Tuning a minibinder against a kinase

The target, a kinase or possibly one domain of it, has this sequence: MEEFQTGDLVKAHYKSGIYIGKVVEDRNRFYLVQVLAVDKHPMQGDLHNPGKTENVFFHQRKALSYLEKANIQKEAVHPFEGTEAPDYQTSLKKSVSKLRKKLERRETEFNESAKQQLDDLEKQYFG

The starting design is a 64-residue minibinder: EIIEVDNKEKKEYREYAMDVLDDRGADYDYVKFLYLRGNYVYVRALFTDENEEGYYIYYAIPLN

Predicted starting complex, target first:
Amino acid sequence: MEEFQTGDLVKAHYKSGIYIGKVVEDRNRFYLVQVLAVDKHPMQGDLHNPGKTENVFFHQRKALSYLEKANIQKEAVHPFEGTEAPDYQTSLKKSVSKLRKKLERRETEFNESAKQQLDDLEKQYFG
Amino acid sequence: EIIEVDNKEKKEYREYAMDVLDDRGADYDYVKFLYLRGNYVYVRALFTDENEEGYYIYYAIPLN
């Protein structure tokens, strides 16, 4: 497990997403990481109880916002192989496009529900 | 029956496992490749609970 200092650019994994960010603080078991770009958009939740008629929420998972700070476990923080983070908006667009392409590879109930969440997120991000 | 895997292959198997866990809707923080045994990829997935405490789930993921 590598150690990082305040100011280091890192690749940080958080709840099925991957971000490029800057270490702001060492918090013992965590780094506080400030998000600068999105490398991998988080996956949307899972299908619940197909026989139910209500409320089974397919969890929408929004990417962390530009400059948002998150407590990320040190094991999930890795070296970033670059000198500067990509543009956040460009990286977010690319990450959404990549996730959409993944979801379109197979026609499943899960993927259809995840695409619906991603459609809504695109309106929030870009609309 | 543990199969030796180089660093490039470890990355590929880790990414395969991530794709599988993504398809299950898991909100893992990190996936670590452990080993291949039989027709399975074994991985350890790191999660964070509501109390900001880390825990692991171990998966045996079929290669097919």
């Amino acid at each position: 497990m590598e150690e990082f200092q305040t100011g280091d650019l890192v690749k940080a994994h958080y709840k099925s997403g991957i971000y490029i960010g800057k270490v702001v603080e060492d918090r013992n078991r965590f780094y506080l990481v400030q998000v600068l770009a999105v490398d991998k958009h988080p996956m949307q939740g899972d299908l619940h109880n197909p026989g139910k008629t209500e409320n089974v929420f397919f969890h929408q998972r929004k990417a962390l916002s530009y400059l948002e700070k998150a407590n990320i476990q040190k094991e999930a923080v890795h070296p970033f192989e670059g000198t500067e983070a990509p543009d956040y908006q460009t990286s977010l667009k690319k990450s959404v496009s990549k996730l959409r392409k993944k979801l379109e590879r197979r026609e499943t109930e899960f993927n259809e529900s995840a695409k619906q969440q991603l459609d809504d997120l695109e309106k929030q991000y870009f609309g | 029956e543990i199969i030796e895997v180089d660093n490039k292959e470890k990355k590929e198997y880790r990414e395969y496992a991530m794709d599988v866990l993504d398809d299950r809707g898991a909100d893992y923080d990190y996936v670590k490749f452990l080993y291949l045994r039989g027709n399975y990829v074994y991985v350890r997935a790191l999660f964070t609970d509501e109390n900001e405490e880390g825990y692991y789930i171990y998966y045996a993921i079929p290669l097919n």

The site combines a basic rim with a mostly polar strand surface. The binder's helix sets Asp19, Asp22 and Asp23 against the target's Lys40, Lys102 and Arg106. The loop that follows runs along target Lys15 and Ser16, and the binder's sheet covers target His13, Gln73, Glu75, Ala76 and His78. All the structures and effects on binding described here come from a prediction model, and none from a laboratory test.

Each step makes one or more substitutions in the running best, which begins as the starting design.

Q: Binder Asp19 forms a salt bridge with target Lys102, Tyr30 lies against target His13, Glu75, Ala76 and His78, and Glu53 grazes target Arg29. Imagine a version with D19A+Y30I+E53L. How would its affinity compare?

A: Predicted affinity is lower, so the starting design stays. Ala19 loses the bridge, Ile30 no longer reaches target His13, and Leu53 only brushes target Gln73. Binder Asp22 takes over from Asp23 at target Lys102, and binder Tyr28 loses a backbone hydrogen bond. The missing charge and missing ring are both plausible causes.

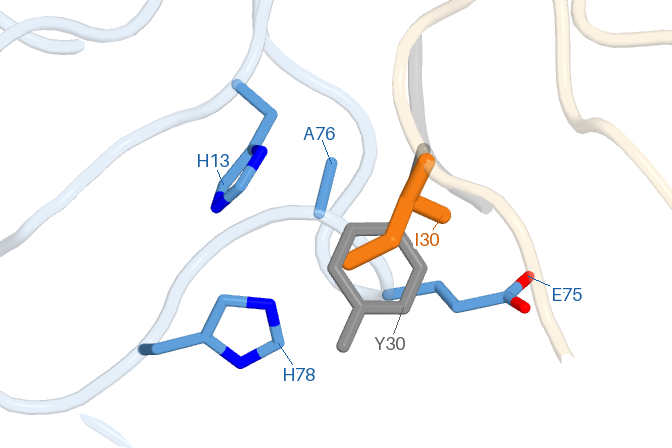
Y30I beside target His13, Glu75, Ala76 and His78, with the old side chain gray, the new one orange and target residues blue. These views use one predicted model apiece and draw its polar contacts as dashes; only those that persist from model to model count as bonds in the text.

Q: Binder Arg24, on the helix, lightly touches target Asp46 and Phe110. How does predicted affinity change with R24L?

A: It holds steady, and Arg24 stays. Leucine makes similar glancing contacts, adding target Leu47, and binder Tyr30 gains a hydrogen bond to target His78. The arginine's charge seems to contribute little.

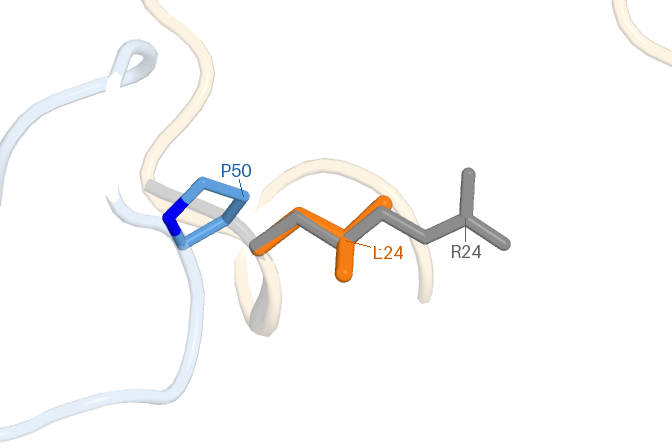
R24L with target Pro50.

Q: Binder Tyr28 rests on target Ser16 and makes backbone hydrogen bonds with target Lys15 and Ser16. Would Y28W leave binding unaffected?

A: No, binding is predicted to drop, and Tyr28 stays. Tryptophan keeps its hold on target Ser16 but loses the bond to Lys15. The larger ring may push the loop out of line, showing how a side chain can matter to a backbone contact.

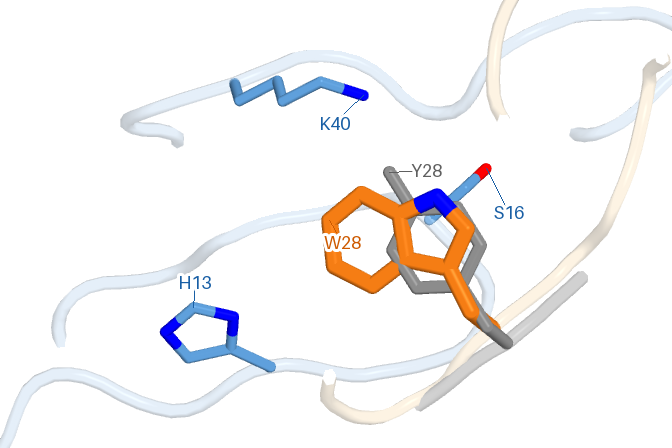
Y28W among target His13, Ser16 and Lys40.

Q: Binder Asp6 and Val20 sit on the helix without lasting target contacts. How would a version with D6N+V20A compare?

A: Its predicted affinity is higher, and it becomes the running best. Neither new residue engages the target, so contacts do not explain the gain. Alanine favors helices more than valine does, which might help, but the two substitutions are not tested separately.

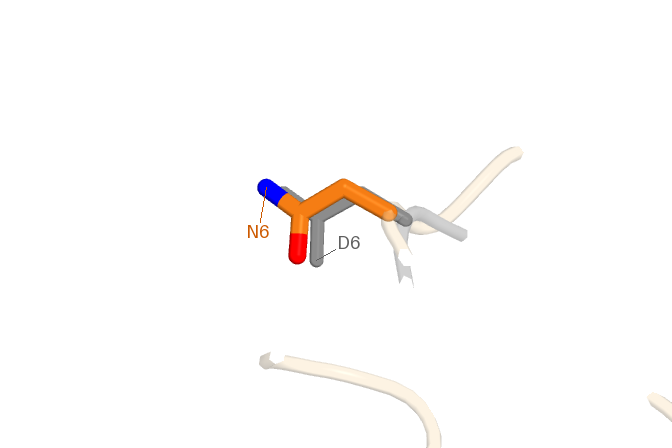
D6N, with no target residue close enough to draw.

Q: Binder Asp27 leans on target Lys15 near the like-charged Asp46, Tyr30 covers target His13, Ala76 and His78, and Thr48 hydrogen-bonds to target Gln73. What does D27W+Y30K+T48H do to predicted affinity?

A: It falls sharply, and the substitutions are dropped. The model can no longer place the binder reliably, so there are no new contacts to read. Any relief from separating like charges is presumably outweighed by disturbing the loop and sheet together.

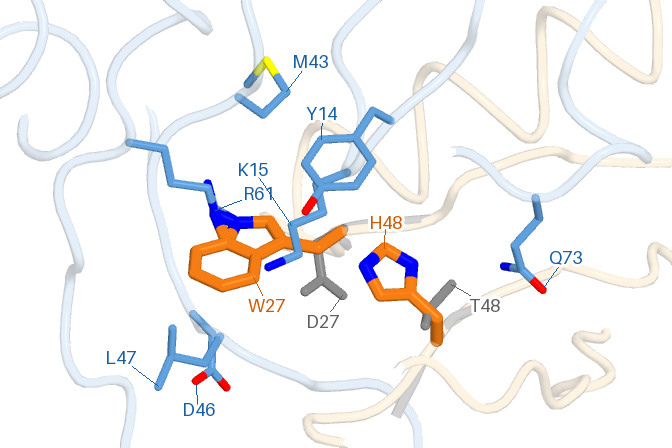
D27W+T48H with target Lys15, Asp46, Arg61 and Gln73 among the neighbors.

Q: Binder Leu46 sits against target Gln73 and Glu75, and Tyr56 hydrogen-bonds to that glutamate. Is binding indifferent to L46D+Y56F?

A: No, predicted binding drops steeply, and the running best stands. The binder's placement is again uncertain. Aspartate would put a negative charge beside target Glu75 just as phenylalanine removes a hydroxyl that bonds to it, and either could be costly.

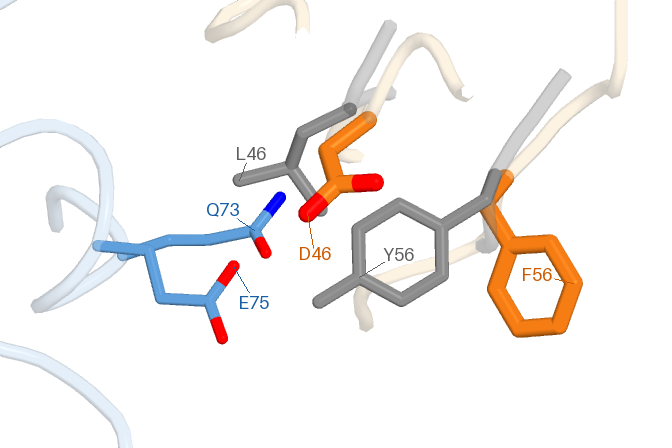
L46D+Y56F beside target Gln73 and Glu75.

Q: Binder Tyr30 covers target His13, Ala76 and His78, Arg44 forms a salt bridge with target Glu75, and Gly54 skims target Gln73. Where would Y30T+R44E+G54V leave affinity?

A: Much lower, by prediction, so nothing carries forward. Thr30 reaches only target Ala76, Glu44 has no partner, and binder Tyr56 loses its hydrogen bond. Val54 settles against target Gln73, and binder Lys32 picks up target Glu75. These gains apparently cannot offset the lost ring and reversed charge.

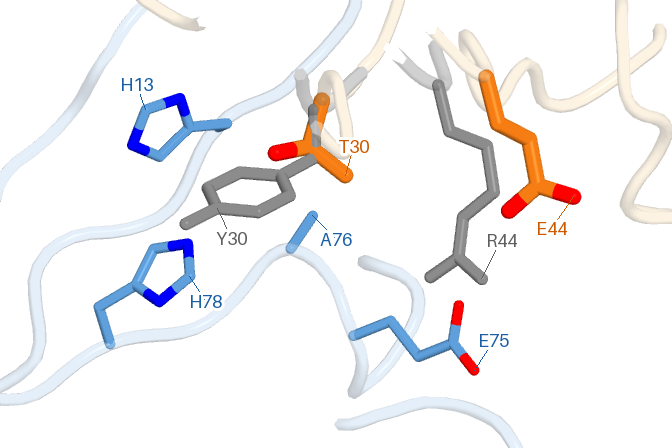
Y30T+R44E facing target His13, Glu75, Ala76 and His78.

Q: Binder Tyr28 pairs with the backbone of target Lys15 and Ser16, the backbone of Phe47 bonds to target Gln73, and Tyr59 grazes target Pro50. How does predicted affinity respond to Y28Q+F47L+Y59F?

A: It falls a long way, and the running best is kept. No dependable bound arrangement emerges. The aromatic rings at binder positions 28 and 47 may support the local shape, though no single substitution can be blamed.

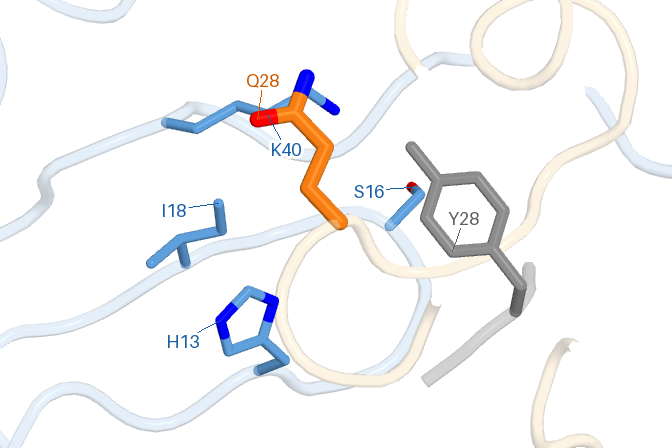
Y28Q, overlaid on the earlier design's pose, with target His13, Ser16, Ile18 and Lys40.

Q: Binder Gly25 makes backbone hydrogen bonds with target Leu47 and Arg61, and Tyr56 bonds to target Glu75. Would G25L+Y56V leave binding as it is?

A: No, it is predicted to weaken, and both substitutions are set aside. Leu25 nestles against target Leu47 and Phe110, trading the old backbone bonds for one with target His48. Val56 loses touch with the target. The new hydrophobic contact probably does not repay the lost polar ones.

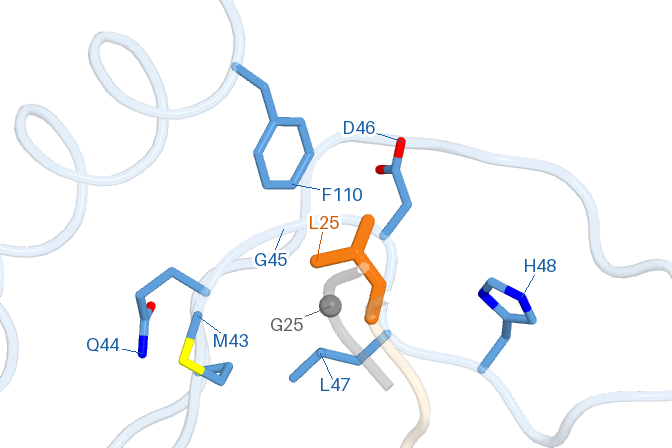
G25L beside the target loop from Met43 to His48, and target Phe110.

Q: Binder Ala26 brushes target Ser16, Leu47 and Arg61, while Thr48 and Tyr56 hydrogen-bond to target Gln73 and Glu75, respectively. How would a version with A26E+T48W+Y56L fare?

A: Its predicted affinity is far lower, and it is discarded. Trp48 spreads over target Phe30, Asn71 and Gln73, but both hydrogen bonds are gone. Glu26 also comes close to the like-charged target Asp46. Bulk looks like a poor replacement for matched polar groups here.

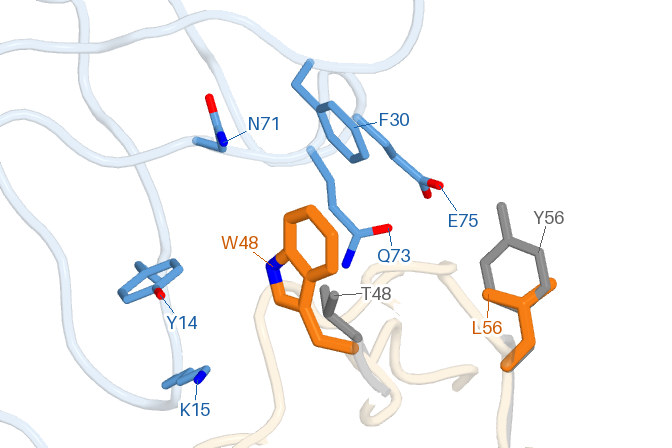
T48W+Y56L with target Phe30, Asn71, Gln73 and Glu75 among the neighbors.

Q: Binder Lys32 has no stable partner, Glu52 grazes target Phe30 and Asn71, and Gly54 skims target Gln73. What happens to predicted affinity with K32S+E52L+G54P?

A: It rises, making this the new running best. Leu52 lies against target Phe30, Pro54 meets target Arg29, and Ser32 just reaches target Glu75, although binder Phe47 loses its backbone bond. Leucine suits an aromatic neighbor and proline may stiffen the strand, but the credit belongs to the group.

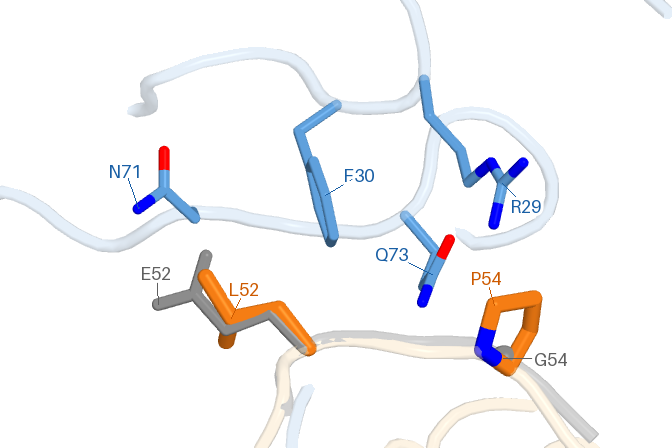
E52L+G54P near target Arg29, Phe30, Asn71 and Gln73.

Q: Binder Arg24 now only brushes target Phe110. Is it true that R24Q would leave binding unaffected?

A: Yes, predicted binding is essentially unchanged, and Arg24 remains. Glutamine lightly touches target Leu47 and Phe110. Charged, hydrophobic and neutral polar side chains all do about equally well, suggesting a peripheral position.

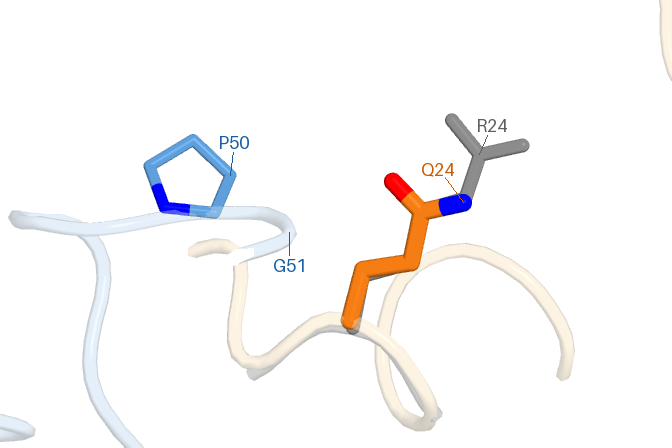
R24Q with target Pro50 and Gly51.

Q: Binder Phe47, on the middle strand, now has no persistent target contact. How would a version differing only by F47K compare?

A: Predicted affinity is lower, so Phe47 stays. Lysine finds no partner either, and binder Asp27 slips off target Lys15. The effect is probably indirect, with the ring helping to support the binding loop.

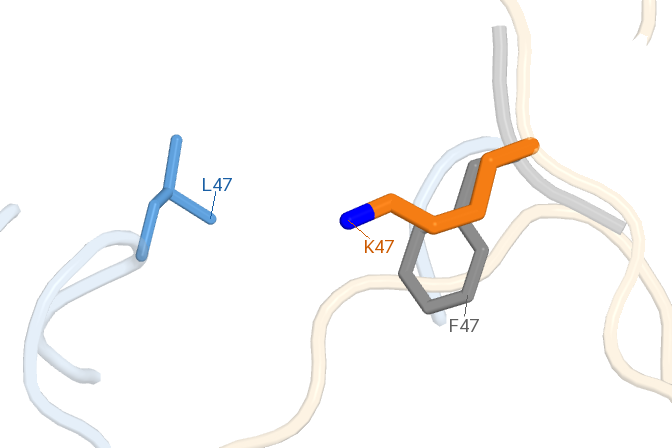
F47K with target Leu47.

Q: Binder Asp29 hydrogen-bonds to the backbone of target Lys15. Which way does predicted affinity move with D29E?

A: It falls, and Asp29 is retained. Glutamate makes the same bond, so the contacts offer no explanation. Its longer, more flexible side chain may cost more to hold in place.

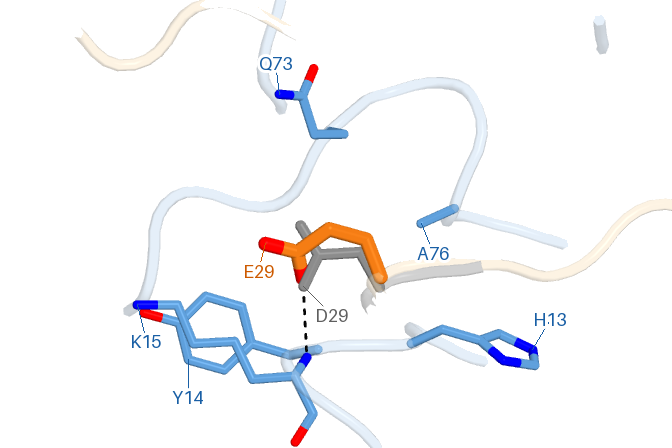
D29E among target His13, Tyr14, Lys15, Gln73 and Ala76.

Q: Binder Arg44 pairs with target Glu75, Phe47 has no lasting partner, and Pro54 rests on target Arg29. Would binding be unaffected by R44M+F47K+P54F?

A: No, a large drop is predicted, and the running best holds. Met44 cannot form the salt bridge, and Lys47 still has no partner. Phe54 reaches target Arg29, Phe30 and Gln73, but the binder's loop loses backbone bonds to target Lys15 and Arg61. F47K alone costs less, so the other substitutions likely add to the loss.

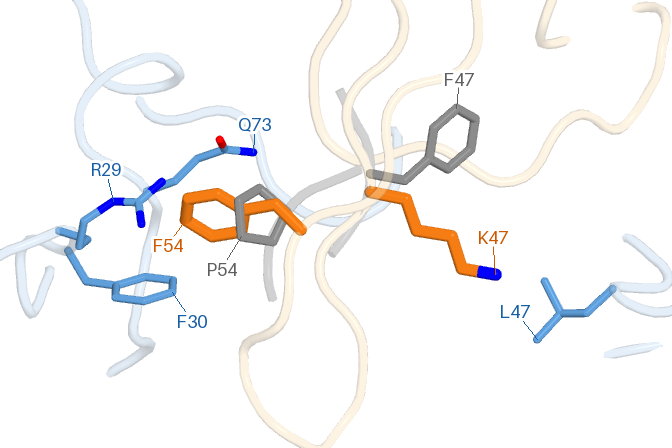
P54F+F47K with target Arg29, Phe30, Leu47 and Gln73.

Q: Binder Ile57, on the third strand, makes no regular contact with the target. How would a version with I57K compare?

A: Its predicted affinity is higher, and it becomes the running best. Lysine has no steady partner either, so the contacts leave this unexplained. A longer-range electrostatic effect or a change within the binder is possible.

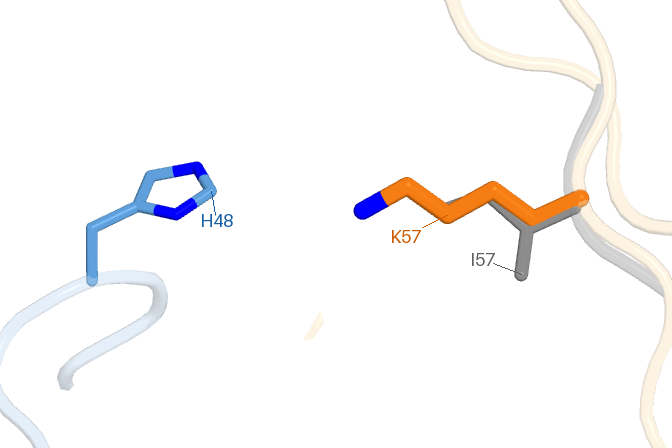
I57K with target His48.

Q: Binder Glu50 and Asn64 lie in loops without stable target contacts. How does E50D+N64Q change predicted affinity?

A: It stays about level, and the pair is not adopted. Neither new residue engages the target, though binder Leu52 gains a backbone hydrogen bond to target Arg29. Conservative changes at these positions seem to matter little.

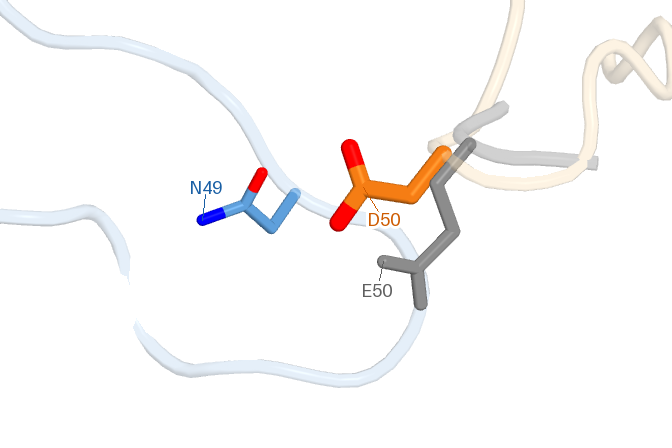
E50D with target Asn49.

The overall best design carries D6N+V20A+K32S+E52L+G54P+I57K. It is predicted to bind far better than the start, with a confidently modelled interface.

Its sequence is: EIIEVNNKEKKEYREYAMDALDDRGADYDYVSFLYLRGNYVYVRALFTDENLEPYYKYYAIPLN

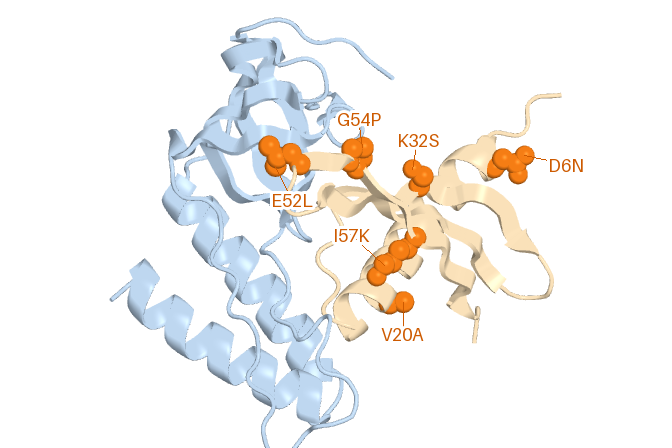
The final complex, with the target pale blue, the binder pale orange and the side chains that differ from the start as orange spheres.

So what does this target want? On the binder's helix, the predictions favor acids at positions 19, 22 and 23, facing target Lys40, Lys102 and Arg105, with Met18 resting on that Lys40. In and just after the loop, they favor Gly25 for its backbone bond to target Arg61, and Tyr28 and the short Asp29 along target Lys15 and Ser16. Even tryptophan at 28 or glutamate at 29 lowers predicted affinity.

On the sheet, the favored design has the ring of Tyr30 over target His13, Ala76 and His78. It surrounds target Glu75 with a positive charge at Arg44, a hydroxyl at Tyr56 and a nonpolar side chain at Leu46, while Thr48 bonds to target Gln73. At the edge, Leu52 covers target Phe30 and Glu53 pairs with target Arg29. Most of these positions change only in combinations, so their individual importance is inferred.

The predictions argue against placing acids near target Glu75, trading hydrogen bonds for bulk, or putting lysine in place of binder Phe47. They favor leaving the central contacts intact and exploring the margins and the positions without direct contacts, which is where the gains in this run arise.